Side-chain replacements in a nanobody against a CopG domain protein

The target is a ribbon-helix-helix protein CopG domain-containing protein.

Target sequence: MAGSVLPIRLDPVLKKRLTAKAKAEGRSVSEQVRYYALLAMIAEENPELPLSMIQDILEGDEQAKQGLLEPYPWGVL

Starting nanobody, numbered sequentially along the chain: QVQLVETGGGLVQPGGSLRLSCTASGFISEYYLMTWYRQAPGKQRELVAVILSIGGPTNYTDSVRGRFTISRDNTKNMVYLQMNSLKPEDTAVYYCNVSKSSSWGQGTQVTVSS

All structures and outcomes here are computed predictions, and none has been tested by experiment.

The first step, G56S/P57G/T58S in the binder's CDR2, scores above the starting design. Pro57 lay against target Ile57, Gly60 and Asp61, and glycine gives up most of that contact. In exchange, binder Ser56 forms hydrogen bonds with target Asp61, including one between the backbones. Removing the rigid proline may let the loop reach this arrangement, though the replacements are not tested separately. This design becomes the parent, on which further steps build until one scores above it.

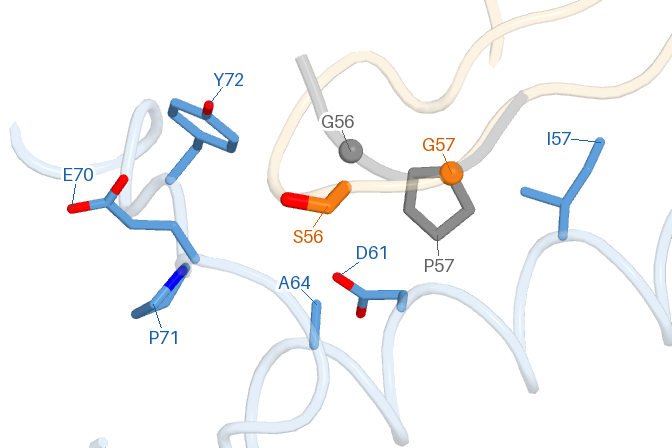
G56S/P57G near target Ile57 and Asp61, with the old binder laid onto the new pose, old side chains in gray, new ones in orange and target residues in blue. In every panel, a dashed line is a polar contact in that particular model; only those that persist from model to model count as bonds in the text.

Y32F/L52M scores level with the parent and is not kept. Binder Phe32 retains the tyrosine's contacts with target Met41 and Ile42 while trading Leu38 for Glu45. Binder Met52 meets target Ile57 and Asp61, as leucine did. Both replacements preserve hydrophobic character, which may be why little changes.

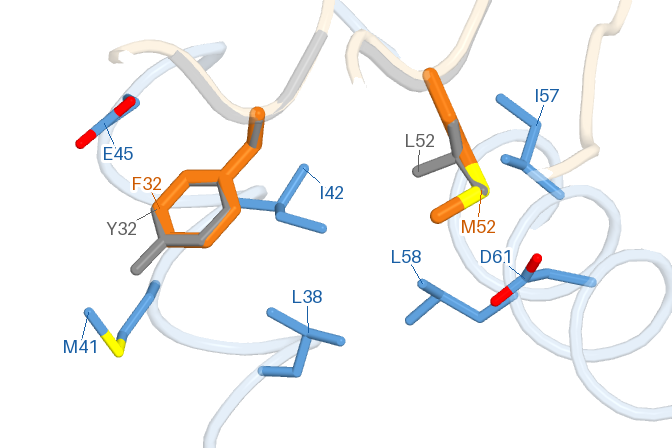
Y32F/L52M beside target Met41, Ile42, Ile57 and Asp61.

L33V/M34L, in CDR1, is computed to be favorable. Binder Val33 rests on target Ile42 as leucine did, and position 34 has no steady target contact before or after. Nearby, binder Val50 gains contact with target Leu49. A shorter side chain at 33 may let the surfaces settle together, or Leu34 may act within the nanobody's fold. Both pass into the parent.

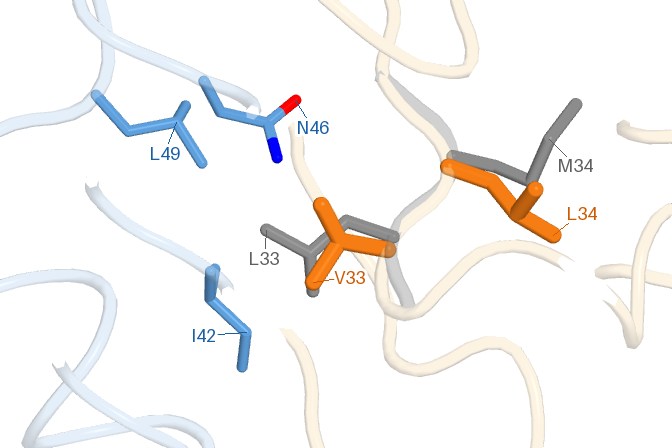
L33V/M34L with target Ile42, Asn46 and Leu49.

The calculation strongly disfavors N59M/V98L. In the parent, Asn59 lies against target Met53 and Ile57 and hydrogen-bonds to Asp56, while Val98 in CDR3 only grazes target Asn46. Methionine lacks the amide that made this bond, a possible cost, but the variant cannot be placed reliably and its contacts are unknown.

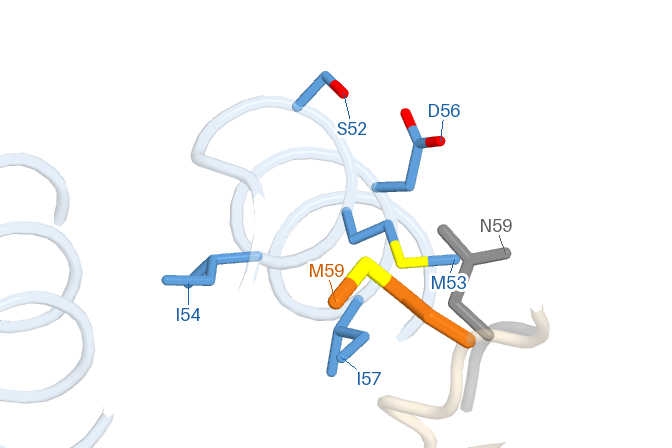
N59M laid onto the earlier pose, near target Met53, Asp56 and Ile57.

L52M/S99A scores below the parent. Binder Met52 extends beyond leucine's contacts to target Leu58, Ala64 and Leu69, and binder Ala99, like serine, only brushes target Glu45 and Asn46. New contacts appear around target Trp74, but binder Ser56 loses its backbone-to-backbone bond with target Asp61. That bond may matter more than the added surface.

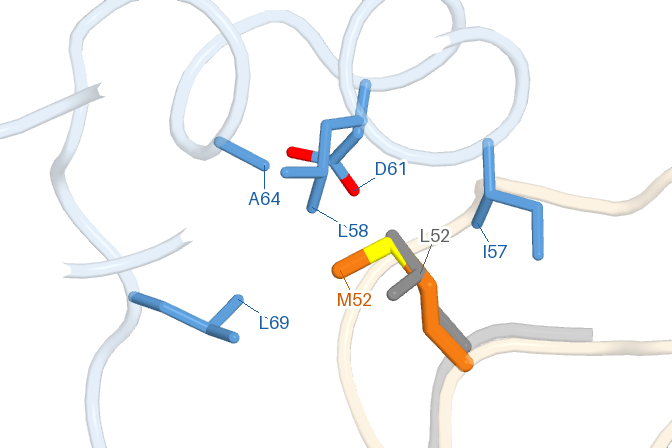
L52M among target Ile57, Leu58, Asp61, Ala64 and Leu69, with the old binder laid onto the new pose.

V50T/G55L is computed to be very unfavorable, and no dependable complex emerges. The parent's Val50 sits against target Leu49 and Ile57, where threonine would bring a hydroxyl into nonpolar surroundings. Binder Gly55 hardly meets target Asp61, but it may allow a turn in CDR2 that leucine would strain.

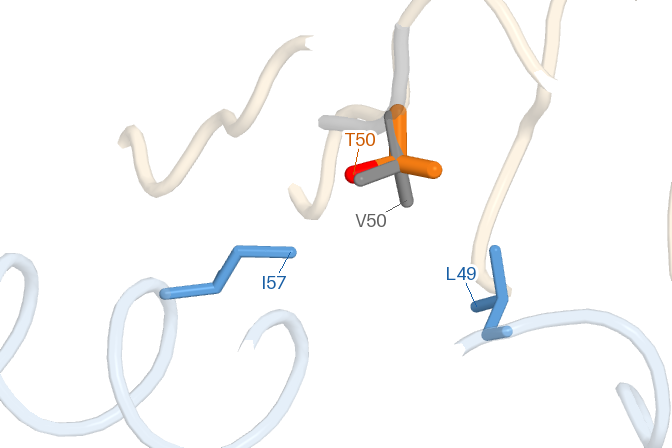
V50T laid onto the earlier pose, beside target Leu49 and Ile57.

The next step, T35Q/L52R/N59Q, is disfavored by the calculation. Binder Gln35 reaches further than threonine to hydrogen-bond with target Asn46, and binder Arg52 forms a salt bridge with target Asp61. Binder Gln59 touches target Asp56 without asparagine's hydrogen bond. The pose also shifts, so that binder Tyr31 displaces Tyr32 from target Leu38, Met41 and Ile42. Attractive new polar pairs need not add up to a better interface.

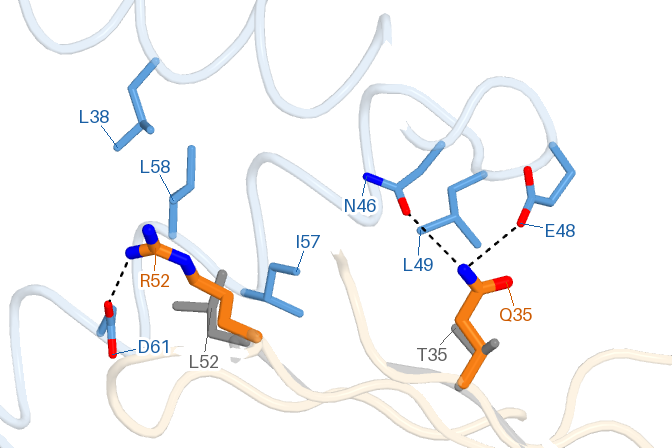
L52R and T35Q with target Asn46, Leu49, Ile57 and Asp61, the old binder laid onto the new pose.

E30D/S56D is computed to be roughly neutral, so the parent stays. Binder Asp30 touches target Pro71, whereas glutamate had no steady partner. Binder Asp56 keeps serine's hydrogen bonds to target Asp61, as might be expected of bonds involving backbone. It also brings like charges together, which may offset new contacts with target Glu70 and Trp74.

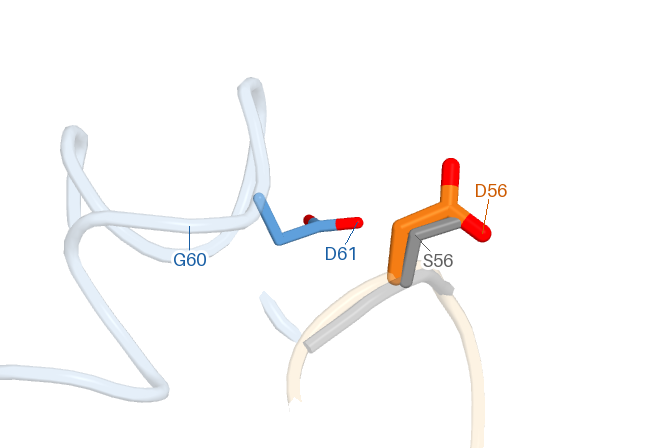
S56D beside target Gly60 and Asp61, with the old binder laid onto the new pose.

With L52D/G57Y, the design scores far below the parent and has no trustworthy pose. Binder Leu52 covered target Ile57 and Asp61, so aspartate would put a negative charge next to both a hydrophobic side chain and another acid. Tyrosine also adds bulk where the binder's glycine made only light contact. Either could be responsible.

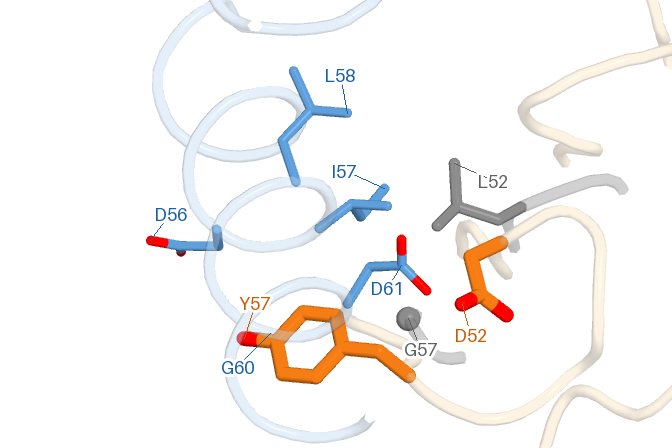
L52D/G57Y with target Ile57, Gly60 and Asp61.

L52F/G55R is strongly disfavored. Phenylalanine is hydrophobic like the binder leucine it replaces, and arginine could in principle pair with target Asp61, yet the placement of the nanobody becomes uncertain. The ring may fit poorly against target Ile57, or the loop may need its glycine, but there are no contacts to decide between these ideas.

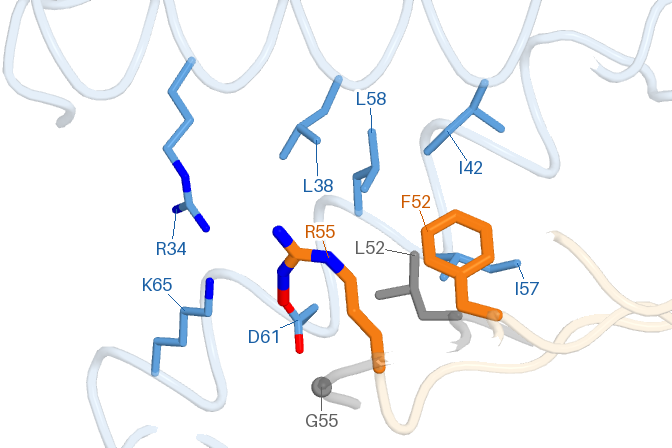
L52F/G55R with target Leu38, Ile57, Asp61 and Lys65.

For L52I/G57R, the computed result is very unfavorable. Binder Ile52 keeps target Ile57 but exchanges Asp61 for Ile42. Binder Arg57 lies along target Ile57 and Gly60 and hydrogen-bonds to the former's backbone. Meanwhile the pose moves, binder Tyr32 leaves target Leu38 and Ile42, and binder Ser56 loses its backbone pairing with target Asp61. The new contacts seem to come at the expense of better ones.

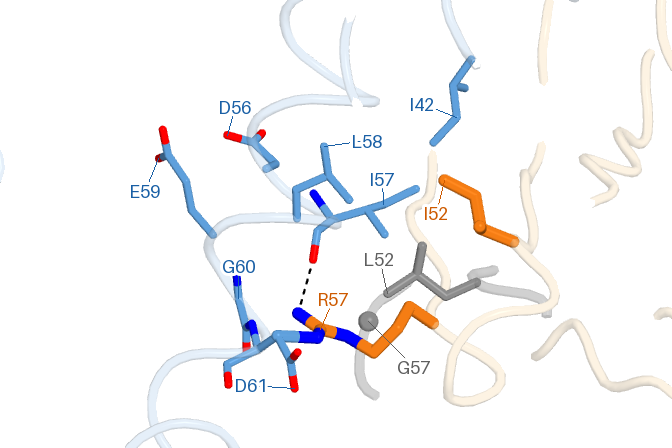
L52I/G57R near target Ile42, Ile57, Gly60 and Asp61.

L52A/S56G/S58Y scores below the parent. Binder Ala52 scarcely reaches target Ile57, binder Gly56 no longer bonds to target Asp61, and binder Tyr58 stays as peripheral as serine was. In the shifted pose, binder Ser99 gains a hydrogen bond to target Glu45, but framework Arg45 loses its salt bridge to target Glu48. Trimming CDR2 probably removes support that held the loop in place.

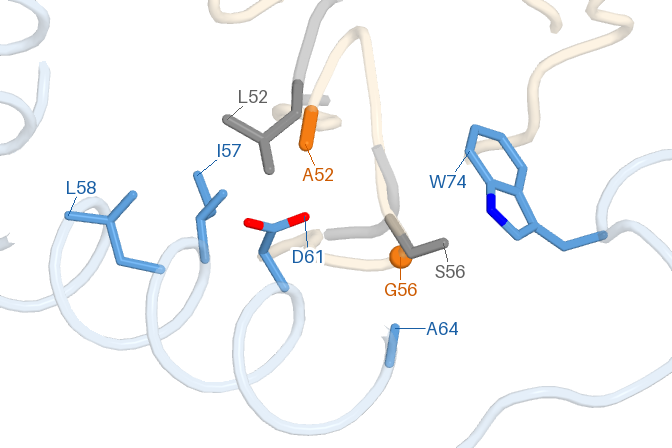
L52A/S56G with target Ile57, Asp61 and Ala64.

The calculation favors E30D/Y32L. Binder position 30 has no steady contact with either side chain. Binder Leu32 keeps target Met41 and Ile42 while dropping tyrosine's contacts with Leu38 and Glu45, and binder Asn59 gains a hydrogen bond to the backbone of target Met53. A compact aliphatic group may suit this hydrophobic patch, though Asp30 could contribute too. Both replacements join the parent.

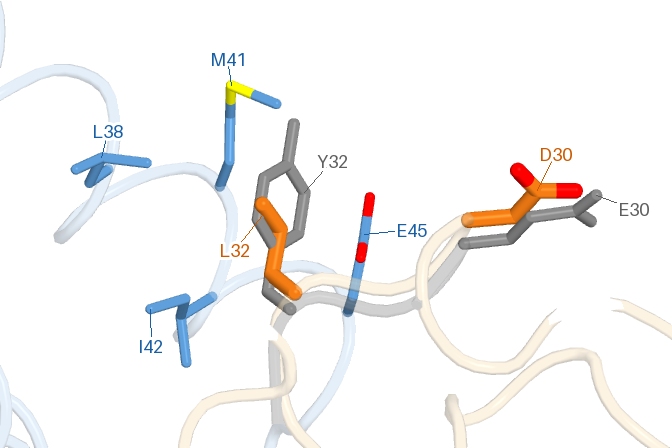
E30D/Y32L with target Leu38, Met41, Ile42 and Glu45.

L52M/S99Y scores far below this new parent and yields no reliable complex. Methionine at binder position 52 appeared earlier in a neutral pair, so suspicion falls on the tyrosine. Binder Ser99 only skims target Glu45 and Asn46, and there may be no room for a ring, although this step does not isolate it.

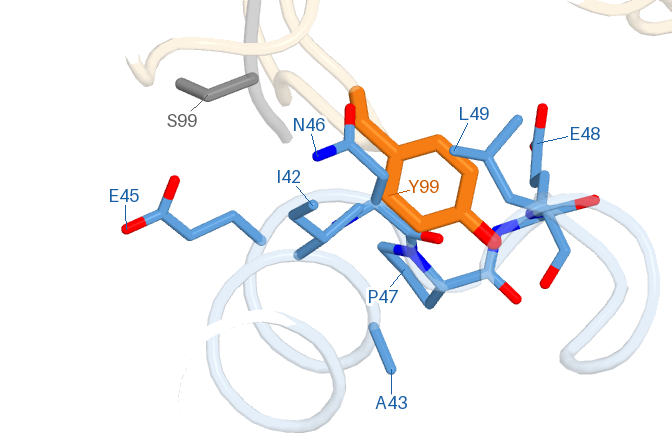
S99Y laid onto the earlier pose, near target Glu45, Asn46 and Pro47.

V33I/S99G is computed to be unfavorable. Binder Ile33 adds target Asn46 and Leu49 to valine's contact with Ile42, but binder Val50 loses its own hold on that leucine. Binder Gly99 makes as little contact as serine, and neighboring Lys100 loses a hydrogen bond to the backbone of target Glu44. Crowding at 33 and a looser CDR3 are both plausible causes.

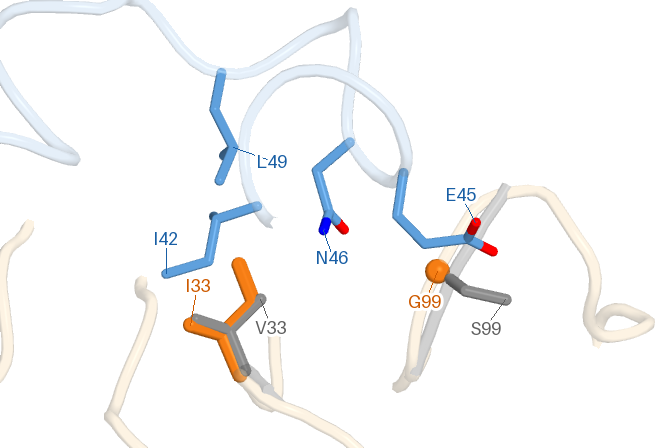
V33I/S99G beside target Ile42, Glu45, Asn46 and Leu49.

T35Y/G57L is heavily disfavored, leaving the pose unresolved. In the parent, Thr35 lightly touches target Asn46 and Leu49, and Gly57 does the same with target Ile57. Both replacements add considerable bulk, which suggests that light contact does not always mean there is space to fill.

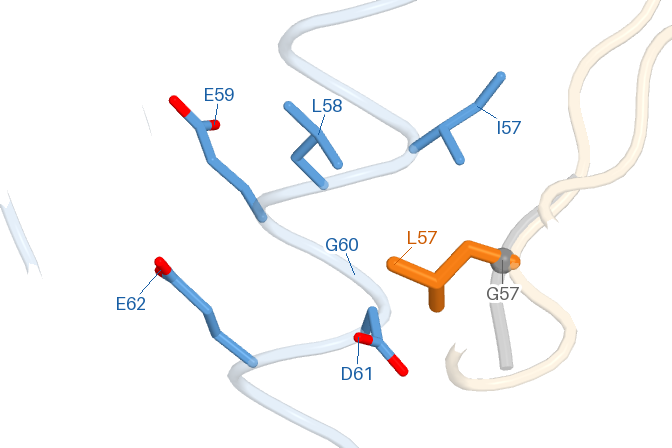
G57L laid onto the earlier pose, near target Ile57, Gly60 and Asp61.

The step V33T/N59D scores below the parent. Binder Thr33 stays on target Ile42 and adds a hydrogen bond to Asn46. Binder Asp59 lacks the donor with which asparagine bonded to the backbone of target Met53, and it sits close to the like charge of target Asp56. That repulsion is a likely cost, alongside the lost bond from binder Lys100 to target Glu44.

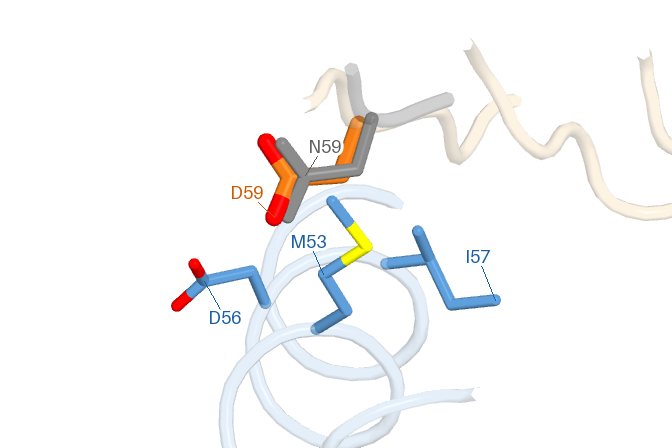
N59D beside target Met53, Asp56 and Ile57.

V33H/G55N is computed to be highly unfavorable. Binder His33 keeps valine's contact with target Ile42 and bonds to Asn46, while binder Asn55, like glycine, makes only glancing contact. Elsewhere, binder Tyr37, Val50 and Leu52 lose target Glu48, Ile57 and Asp61 respectively and find other partners. The larger side chains appear to disturb packing across the interface.

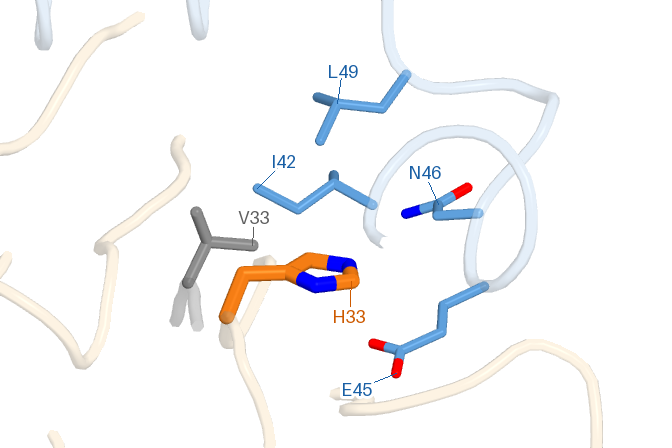
V33H with target Ile42, Glu45, Asn46 and Leu49.

The calculation disfavors G57Y/S99H. Both side chains make more contact than their predecessors, binder Tyr57 with target Ile57, Gly60 and Asp61, and binder His99 with target Glu45. However, binder Ser56 and Asn59 lose their hydrogen bonds to target Asp61 and Met53. Tyrosine covers the same residues as the original proline and may likewise hold the loop's backbone away.

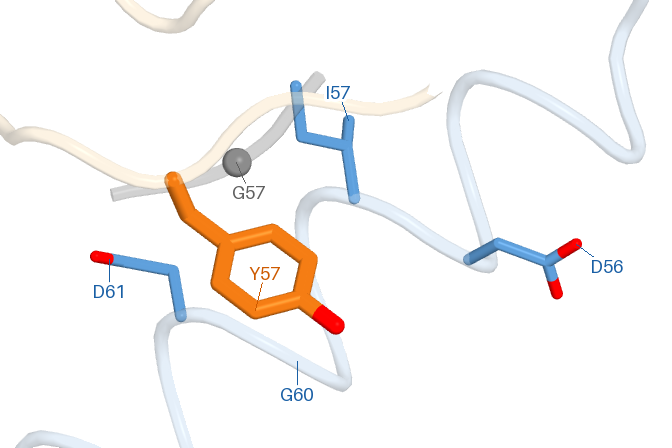
G57Y near target Asp56, Ile57, Gly60 and Asp61.

The best design overall carries E30D/Y32L/L33V/M34L/G56S/P57G/T58S. It scores far above the start, and its interface is predicted with moderate confidence.

Final sequence: QVQLVETGGGLVQPGGSLRLSCTASGFISDYLVLTWYRQAPGKQRELVAVILSIGSGSNYTDSVRGRFTISRDNTKNMVYLQMNSLKPEDTAVYYCNVSKSSSWGQGTQVTVSS

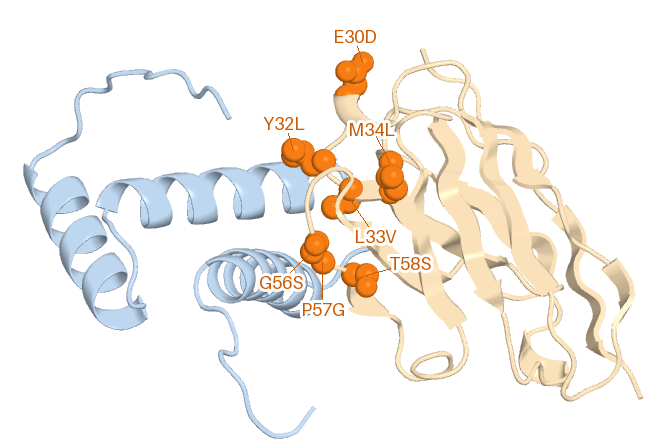
The final complex, with the target in pale blue, the binder in pale orange and side chains that differ from the start as orange spheres.

Against this target, the predictions favor medium-sized aliphatic side chains over its hydrophobic surface. Binder Leu32 covers target Met41 and Ile42, with binder Val33 also on the latter. Binder Leu47, Val50 and Leu52 together cover target Leu49, Met53 and Ile57, and framework Tyr37 rests on target Glu48. Around these, the favored hydrogen bonds involve the target's backbone: binder Ser56 to target Asp61, the neutral amide of binder Asn59 to target Met53, and binder Lys100 to target Glu44 and Glu45.

The predictions also favor keeping the binder small at several positions, with glycine at 55 and 57, threonine at 35 and serine at 99. They disfavor designs with a larger or polar residue at 33, a polar one at 50, a charge or a markedly different shape at 52, or an acid or longer side chain at 59. Because replacements always come in groups, each of these preferences is an inference. The recurring pattern to avoid is extra contact gained at the cost of existing packing or backbone hydrogen bonds.